# Editing a minibinder against a plasmid stabilization system protein

Our target is a plasmid stabilization system protein from Bacteria candidate phyla.

Target sequence: MELRFRESAVVDVRTFVTSYIEGFFELYSDTGIWSEDAILQNVFSNGEKLFRDLYDAIEMQLSGSRVLGRKKLDRGWYECRFRSGTRLIIVYYSEDKKARIRWIESMHIERKPIIF

Starting binder: KRKKRRRKIRKLELLILLFAGFIEMAQNKINRIDERFEERKKEEGDDEEEEEEEERQYRRVKRLLLLFISLAERFIRRLERELERERRRERRRQ

A model of the two together, with the target as the first chain:
Amino acid sequence: MELRFRESAVVDVRTFVTSYIEGFFELYSDTGIWSEDAILQNVFSNGEKLFRDLYDAIEMQLSGSRVLGRKKLDRGWYECRFRSGTRLIIVYYSEDKKARIRWIESMHIERKPIIF
Amino acid sequence: KRKKRRRKIRKLELLILLFAGFIEMAQNKINRIDERFEERKKEEGDDEEEEEEEERQYRRVKRLLLLFISLAERFIRRLERELERERRRERRRQ
């Protein structure tokens, strides 16, 4: 099946990555060790890596013809819970079987303390 | 493979949307602090030292937001180049 993201799921990922970026910047901004440009460049690089890893994990769990361990919800949605590393990810999705598209409707991504 | 390339293209498209959203959020925050700062200037009339401190804070926050936008734009340009390379490779293998 082809995976596609609803705008609501894109917003969920953006909100998560934004929170990560803000936490990272707060940790470094008080140190005085780096320029603000260097901090932001590191923050964006880490945020990009975080998103790439999330996307790859989602593709691994949800791109196949069957999704093992899914829970059926109301209104034709499904819930899939899995871990990427130590981070719990919950994906809510629907299926358009005629188009062979699995629509990612929303996500919850576990927040963890930032570790260097 | 062809499936792996399509997945990479979608990943890059989403990354570009992510960074574009960061720019929009930062621009909106700049607009809010600009409006708040201009409204406060109209209200204040008697404490010059406090007004100067508020202006310094405003300028610092605005500069950081502008730097944030500039860096996000650089990431978008790099991602767009990567995306175009992947799209050309997909066209050649059809």

Every structure here is modelled, so read each effect on binding as a prediction, not a measurement.

## Variant 1

We begin with Glu82 to Leu, in the binder's second helix, where the glutamate forms a salt bridge with target Arg52. The modelled interface deteriorates sharply. Leucine finds no steady partner, and binder Lys11 and Leu15 also lose their packing against Arg52. The charge pair probably helps hold this region together.

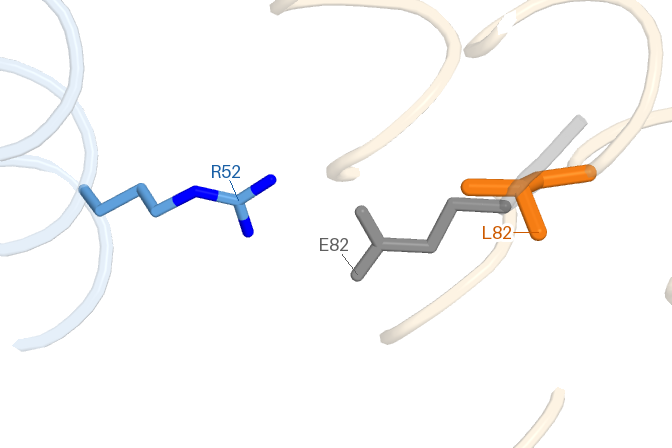
Glu82 to Leu beside target Arg52, with the old side chain gray, the new one orange and target residues blue. Throughout, dashed lines are the polar contacts of just the one model drawn; the text follows the consensus of the predictions, so the two can differ.

## Variant 2

Back on the starting design, try Lys11 to Glu, Leu64 to Phe and Glu82 to Tyr. Lys11, in the first helix, pairs with target Asp56 and touches Arg52 and Tyr55; Leu64 rests on target Glu36, and Glu82 pairs with Arg52.

Predicted affinity falls. Phe64 reaches target Phe25, Ile39 and Leu40, but Tyr82 has no steady contact. Glu11 pairs with Arg52 while sitting near Asp56, perhaps just trading one repulsion for another.

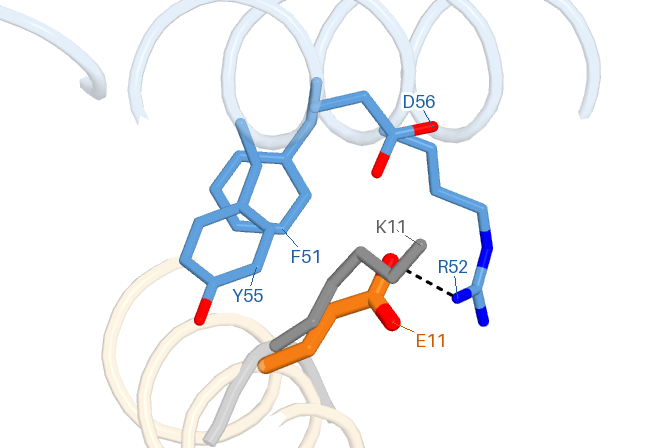
Lys11 to Glu with target Arg52, Tyr55 and Asp56.

## Variant 3

Now take Arg10 to Glu, Leu71 to Tyr and Glu82 to Met. Arg10 and Glu82 pair with target Glu2 and Arg52 respectively, while Leu71 lies against target Leu40 and Phe44.

This comes out far behind in the prediction. Tyr71 keeps leucine's partners, but both salt bridges vanish and Glu10 faces a like charge, plausibly explaining the loss.

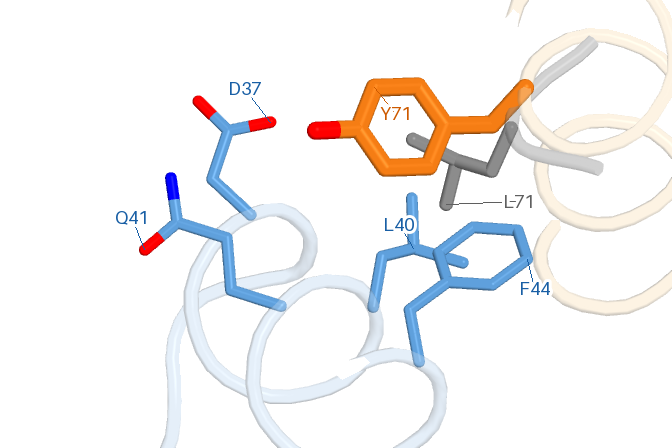
Leu71 to Tyr with target Leu40 and Phe44.

## Variant 4

Here we have Arg7 to Ala, Leu12 to Met and Leu67 to Ile. Arg7 pairs with target Glu59 and hydrogen-bonds to Ser63. Leu12 grazes target Arg52, and Leu67 meets target Leu40.

The combination is predicted to be very harmful. No reliable bound arrangement emerges, so we cannot assign blame.

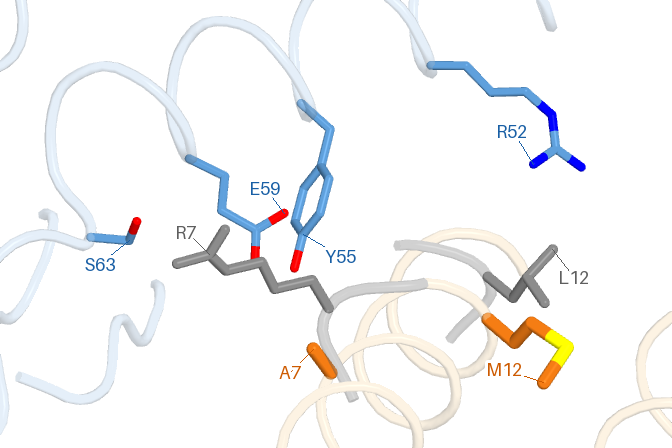
Arg7 to Ala and Leu12 to Met with target Arg52, Glu59 and Ser63.

## Variant 5

Consider Leu71 to Met alone, at the contact with target Leu40 and Phe44. It is expected to hurt badly, and again the binder cannot be placed with confidence. Methionine is hydrophobic too, though more flexible, and we have no contacts to explain the drop.

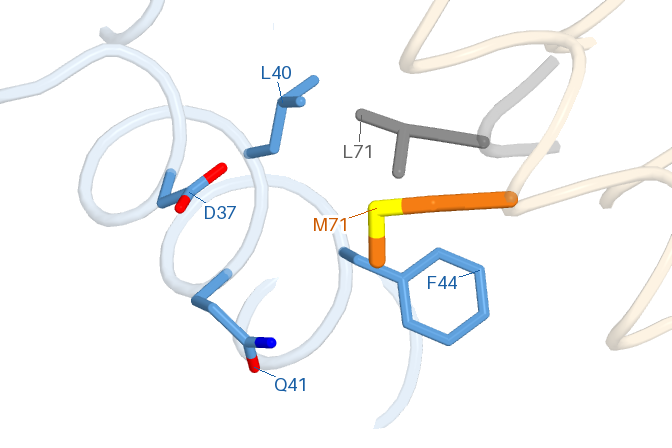
Leu71 to Met with target Leu40 and Phe44.

## Variant 6

Leu71 to Met returns, with Phe75 to Asp and Glu82 to Phe. Leu71 touches target Leu40 and Phe44, Phe75 touches Phe44 and Ser45, and Glu82 pairs with Arg52.

Predicted affinity is about unchanged. Met71 keeps both partners, Asp75 touches Phe44, and Phe82 makes no lasting contact. Elsewhere, binder Phe22 gains target Phe44 and Gly47, which may compensate. So neither Leu71 nor the Glu82 salt bridge is essential in every setting.

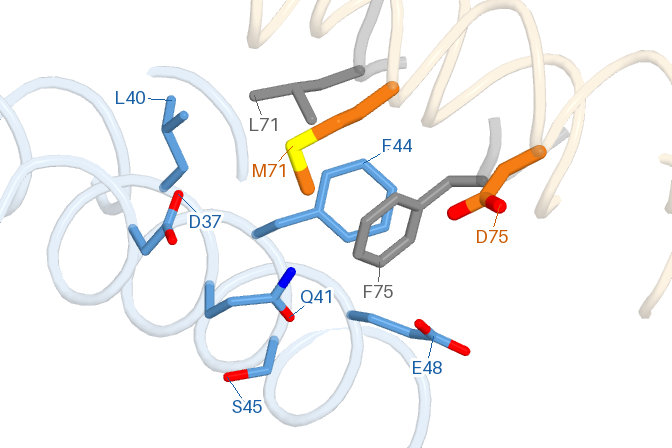
Leu71 to Met and Phe75 to Asp with target Leu40, Phe44 and Ser45.

## Variant 7

Next come Arg7 to Pro, Arg74 to Lys and Phe75 to Leu. Arg7 engages target Glu59 and Ser63, Arg74 has no steady partner, and Phe75 covers target Phe44 and Ser45.

The set is predicted to be harmless. Pro7 still touches Glu59, Lys74 stays unengaged, and Leu75 only brushes target Phe44 and Glu48. Apparently the original contacts at 7 and 75 are dispensable.

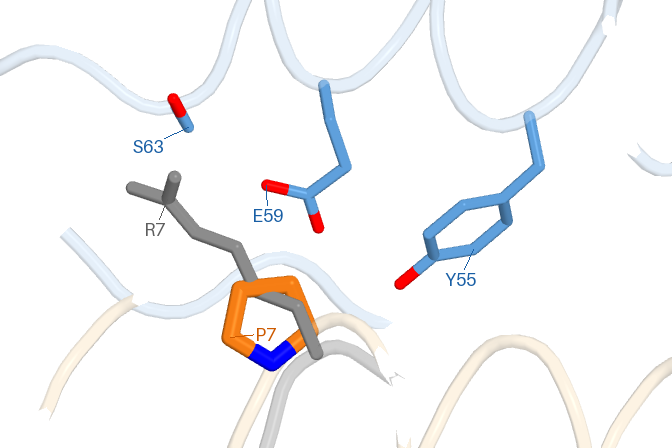
Arg7 to Pro with target Glu59 and Ser63.

## Variant 8

Take Leu17 to Phe, in the first helix, where leucine scarcely reaches target Arg14.

The modelled interface improves, and this becomes the best design so far. Phe17 lies against target Val10, Val11 and Arg14, with a backbone hydrogen bond to Arg14. Binder Glu24 also pairs with Arg14, although binder Arg7 loses its contacts. The larger ring probably covers hydrophobic surface that leucine left exposed.

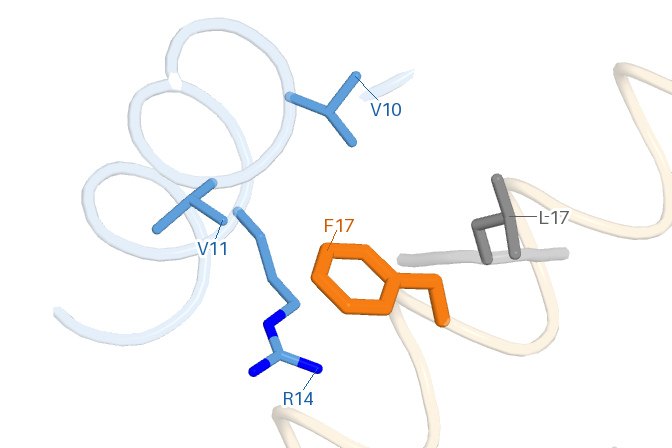
Leu17 to Phe with target Val10, Val11 and Arg14.

## Variant 9

Keeping Phe17, we add Arg7 to Tyr, Leu67 to Arg and Phe75 to Lys. Arg7 now lacks a steady partner, Leu67 touches target Leu40, and Phe75 touches target Phe44.

Predicted affinity rises, so all three edits join the best design so far. Tyr7 hydrogen-bonds to target Glu59. Arg67 keeps Leu40 and adds salt bridges to target Glu36 and Asp37; Lys75 keeps Phe44 and pairs with target Glu48. Long basic side chains seem suited to these spots, laying their carbons on hydrophobic surface while their tips reach acids. No single edit can claim the gain.

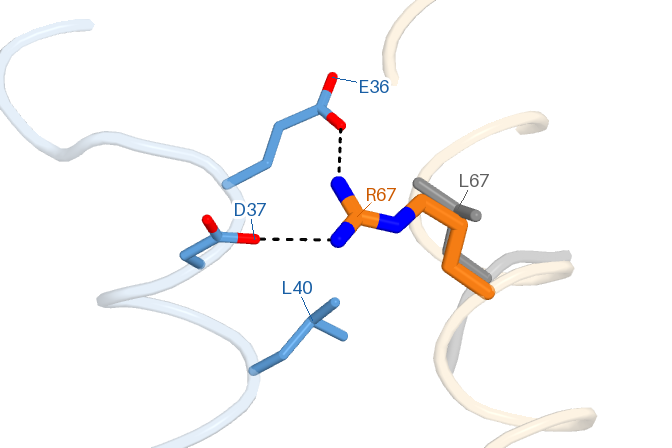
Leu67 to Arg with target Glu36, Asp37 and Leu40.

## Variant 10

On that background, try Leu18 to Ile, Phe22 to Ala and Asp46 to Gly. Leu18 touches target Val17 and Phe51; Phe22 spans target Thr18, Ile21, Phe44 and Gly47. Asp46, in a binder loop, has no steady contact.

The prediction comes out level, and we keep none of them. Ala22 only grazes Thr18 and Ile21, Gly46 stays unengaged, and Ile18 adds target Arg14. The contacts do not really explain why losing the ring costs so little.

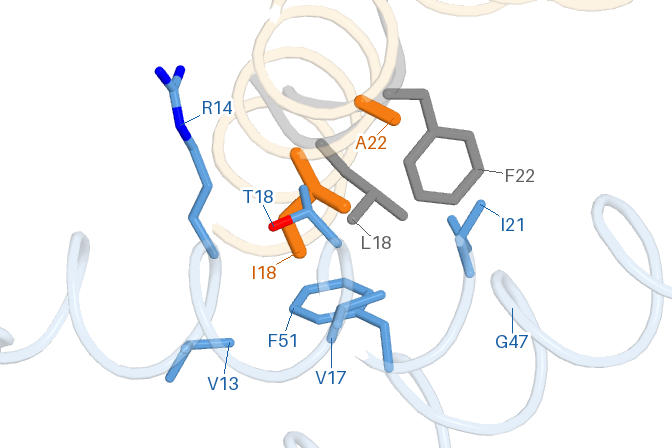
Leu18 to Ile and Phe22 to Ala with target Arg14, Val17, Thr18, Ile21 and Phe51.

## Variant 11

What about Ala72 to Arg, where the alanine sits against target Phe44? This edit is expected to hurt. Arg72 still touches Phe44, but binder Phe19 loses both Phe44 and target Glu48, suggesting that the longer side chain crowds it out.

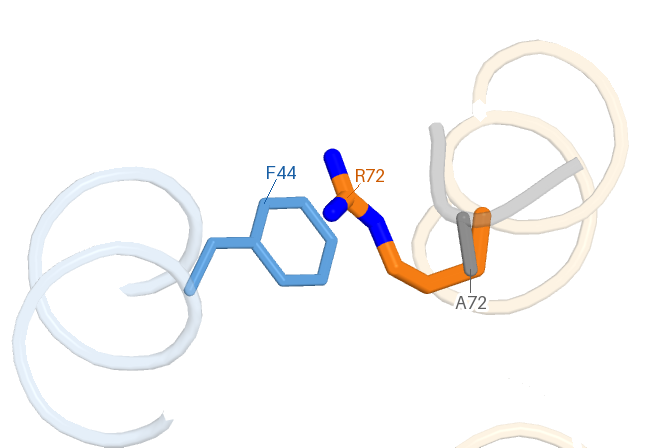
Ala72 to Arg with target Phe44.

## Variant 12

Now we combine Phe22 to Val, Arg63 to Lys and Arg67 to Met. Phe22 spans target Thr18, Ile21, Phe44 and Gly47. Both arginines pair with target Glu36, and Arg67 also engages Asp37 and Leu40.

Predicted affinity falls steeply. Val22 and Met67 make only glancing contacts, and Lys63 none that lasts. Since alanine was tolerated at 22 in variant 10, the lost salt bridges are the likelier cause.

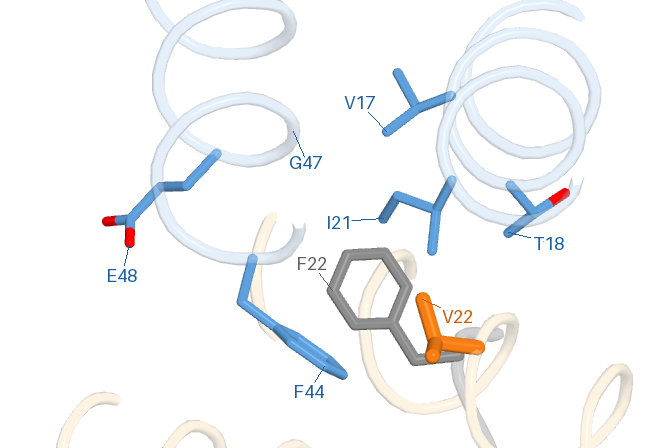
Phe22 to Val with target Thr18, Ile21, Phe44 and Gly47.

## Variant 13

Here the edits are Leu15 to Ile, Phe17 to Ile and Arg63 to Lys. Leu15 touches target Glu48 and Arg52, Phe17 covers Val10, Val11 and Arg14, and Arg63 pairs with Glu36.

The modelled interface deteriorates greatly. Lys63 keeps its salt bridge, and Ile15 trades Glu48 for target Phe51. Ile17 retains only Val10, and binder Glu24 loses Arg14. Undoing the gains of variant 8 probably contributes.

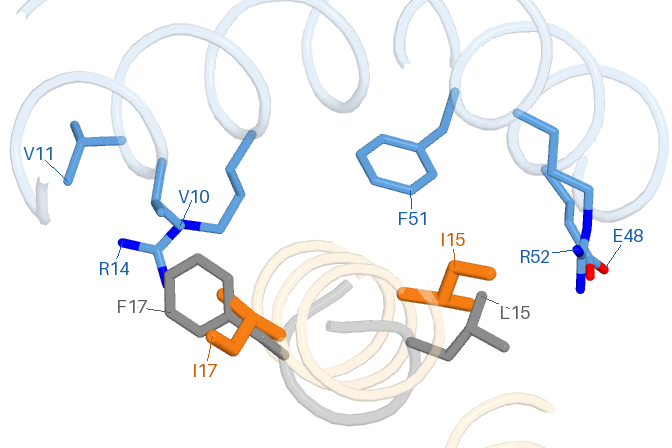
Phe17 to Ile and Leu15 to Ile with target Val10, Val11, Arg14, Phe51 and Arg52.

## Variant 14

In the second helix, take Leu64 to Gln, Phe68 to Tyr and Leu71 to Pro. Leu64 touches target Phe25, Glu36, Ile39 and Leu40; Phe68 touches Phe25, Leu40, Val43 and Phe44; Leu71 touches Leu40 and Phe44.

The variant lands far behind in the prediction, and the binder shifts position. Gln64 merely brushes target Ser29, Tyr68 keeps only Phe25, and Pro71 keeps leucine's partners. Polar groups probably suit this greasy patch poorly, and proline may distort the helix.

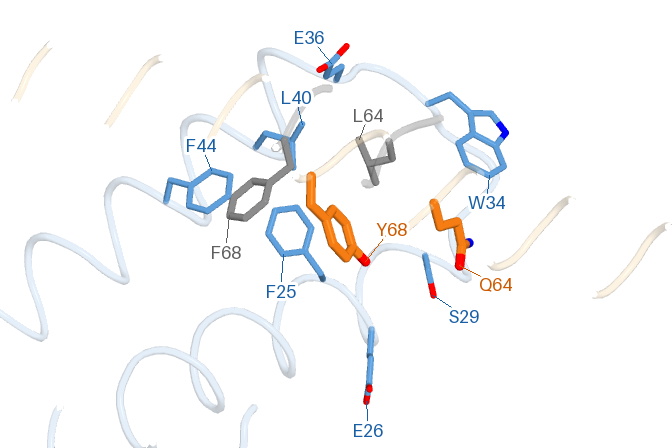
Phe68 to Tyr and Leu64 to Gln with target Phe25, Ser29, Leu40 and Phe44.

## Variant 15

Phe19 to Tyr adds a hydroxyl to a ring resting on target Phe44 and Glu48. The edit is predicted to be harmless, and we leave it aside. Tyr19 keeps Phe44 and hydrogen-bonds to Glu48, a bond that may only repay the cost of displacing water.

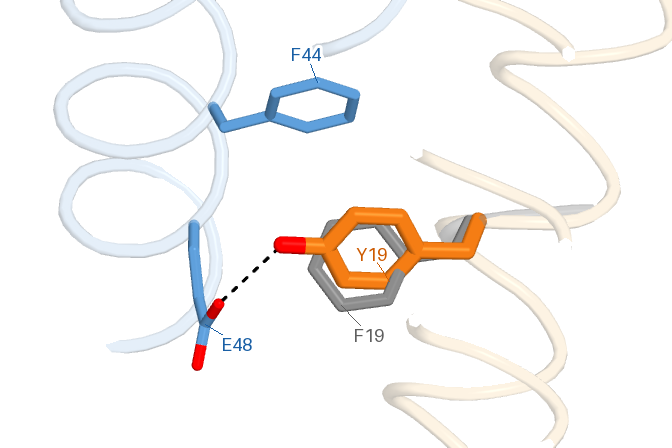
Phe19 to Tyr with target Phe44 and Glu48.

## Variant 16

Next we test Met25 to Leu, Leu64 to Glu and Phe68 to Leu. Met25 touches target Ile21, Glu22 and Phe25, while Leu64 and Phe68 share the patch around target Phe25 and Leu40.

Together they are expected to hurt considerably. Leu25 trades Ile21 for target Thr18. Glu64 touches target Trp34 and Ile39, Leu68 touches Phe25, Ile39 and Phe44, and both lose Leu40. A charge and a smaller side chain likely cover this patch less well.

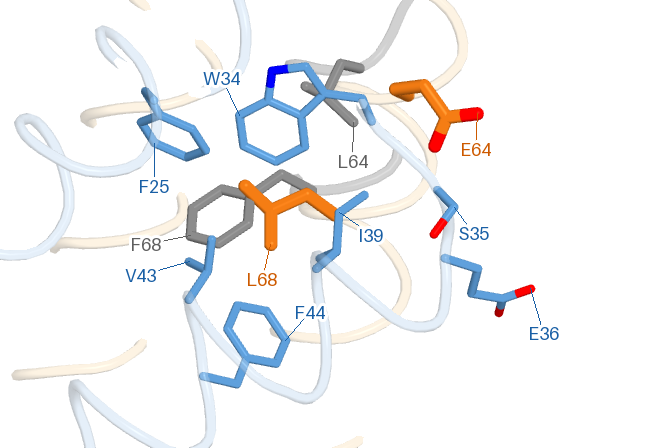
Phe68 to Leu and Leu64 to Glu with target Phe25, Trp34, Ile39 and Phe44.

## Variant 17

Ala72 to Tyr revisits the contact with target Phe44. Predicted affinity drops sharply. Tyr72 hydrogen-bonds to target Glu48, but neither it nor binder Phe19 now packs against Phe44. As with arginine, bulk seems to be the problem.

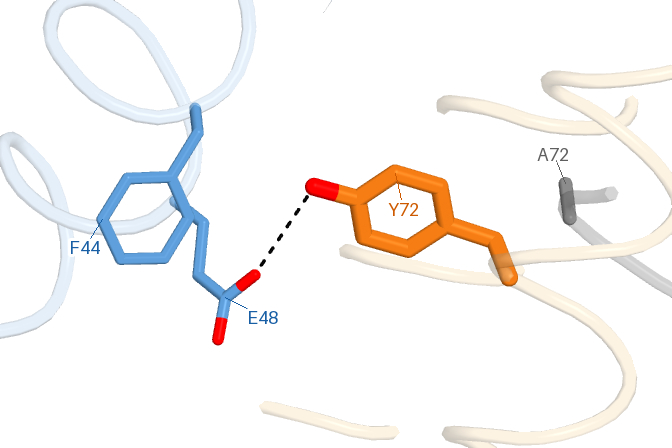
Ala72 to Tyr with target Phe44 and Glu48.

## Variant 18

Take Leu18 to Ile, Phe19 to Tyr and Lys29 to Leu. Leu18 touches target Val17 and Phe51, Phe19 touches Phe44 and Glu48, and Lys29 pairs with Glu22 and Glu26.

This is predicted to be strongly harmful. Ile18 adds target Val13 and Arg14, Tyr19 hydrogen-bonds to Glu48, and Leu29 merely touches Glu22. The first two edits were tolerated in earlier variants, so suspicion falls on losing the Lys29 salt bridges, though that edit is never tested alone.

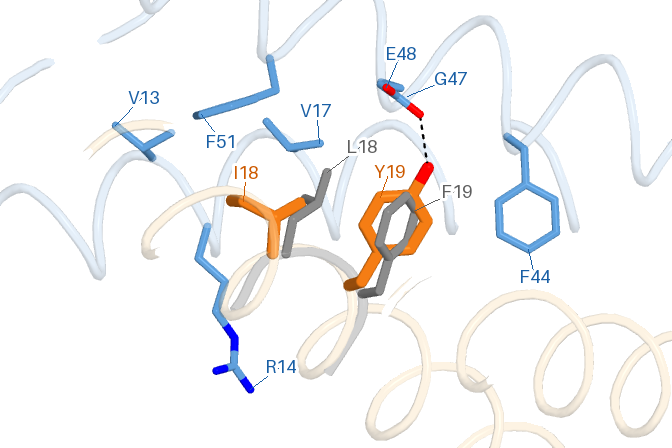
Leu18 to Ile and Phe19 to Tyr with target Arg14, Val17, Phe44, Glu48 and Phe51.

## What this target wants

The overall best is variant 9, carrying Arg7 to Tyr, Leu17 to Phe, Leu67 to Arg and Phe75 to Lys. Its interface is confidently modelled, and it comes out far ahead of the start in the prediction.

Final binder: KRKKRRYKIRKLELLIFLFAGFIEMAQNKINRIDERFEERKKEEGDDEEEEEEEERQYRRVKRLLLRFISLAERKIRRLERELERERRRERRRQ

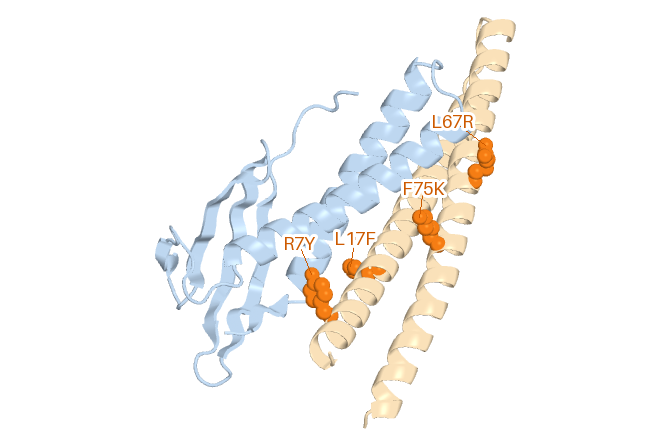
The final complex, target pale blue and binder pale orange, with side chains that differ from the start as orange spheres.

The predictions favor hydrophobic packing edged with complementary charge. On the first helix, that means an aromatic ring at 17 over target Val10, Val11 and Arg14, the one gain traced to a single edit, and Phe or Tyr at 19 against target Phe44. On the second, they favor hydrophobic side chains at 64, 68 and 71 over target Phe25, Leu40 and Phe44, with a small residue at 72.

Around that core, they favor basic residues facing the target's acids: binder Lys11 at Asp56 and Glu59, Lys29 at Glu22 and Glu26, Arg63 and Arg67 around Glu36 and Asp37, and Lys75 at Glu48. Most of this evidence comes from combined edits. Binder positions 7, 22 and 75 appear more forgiving.

The predictions argue against bulk at 72, polar side chains at 64, and trading salt bridges for hydrophobic residues that find little to pack against.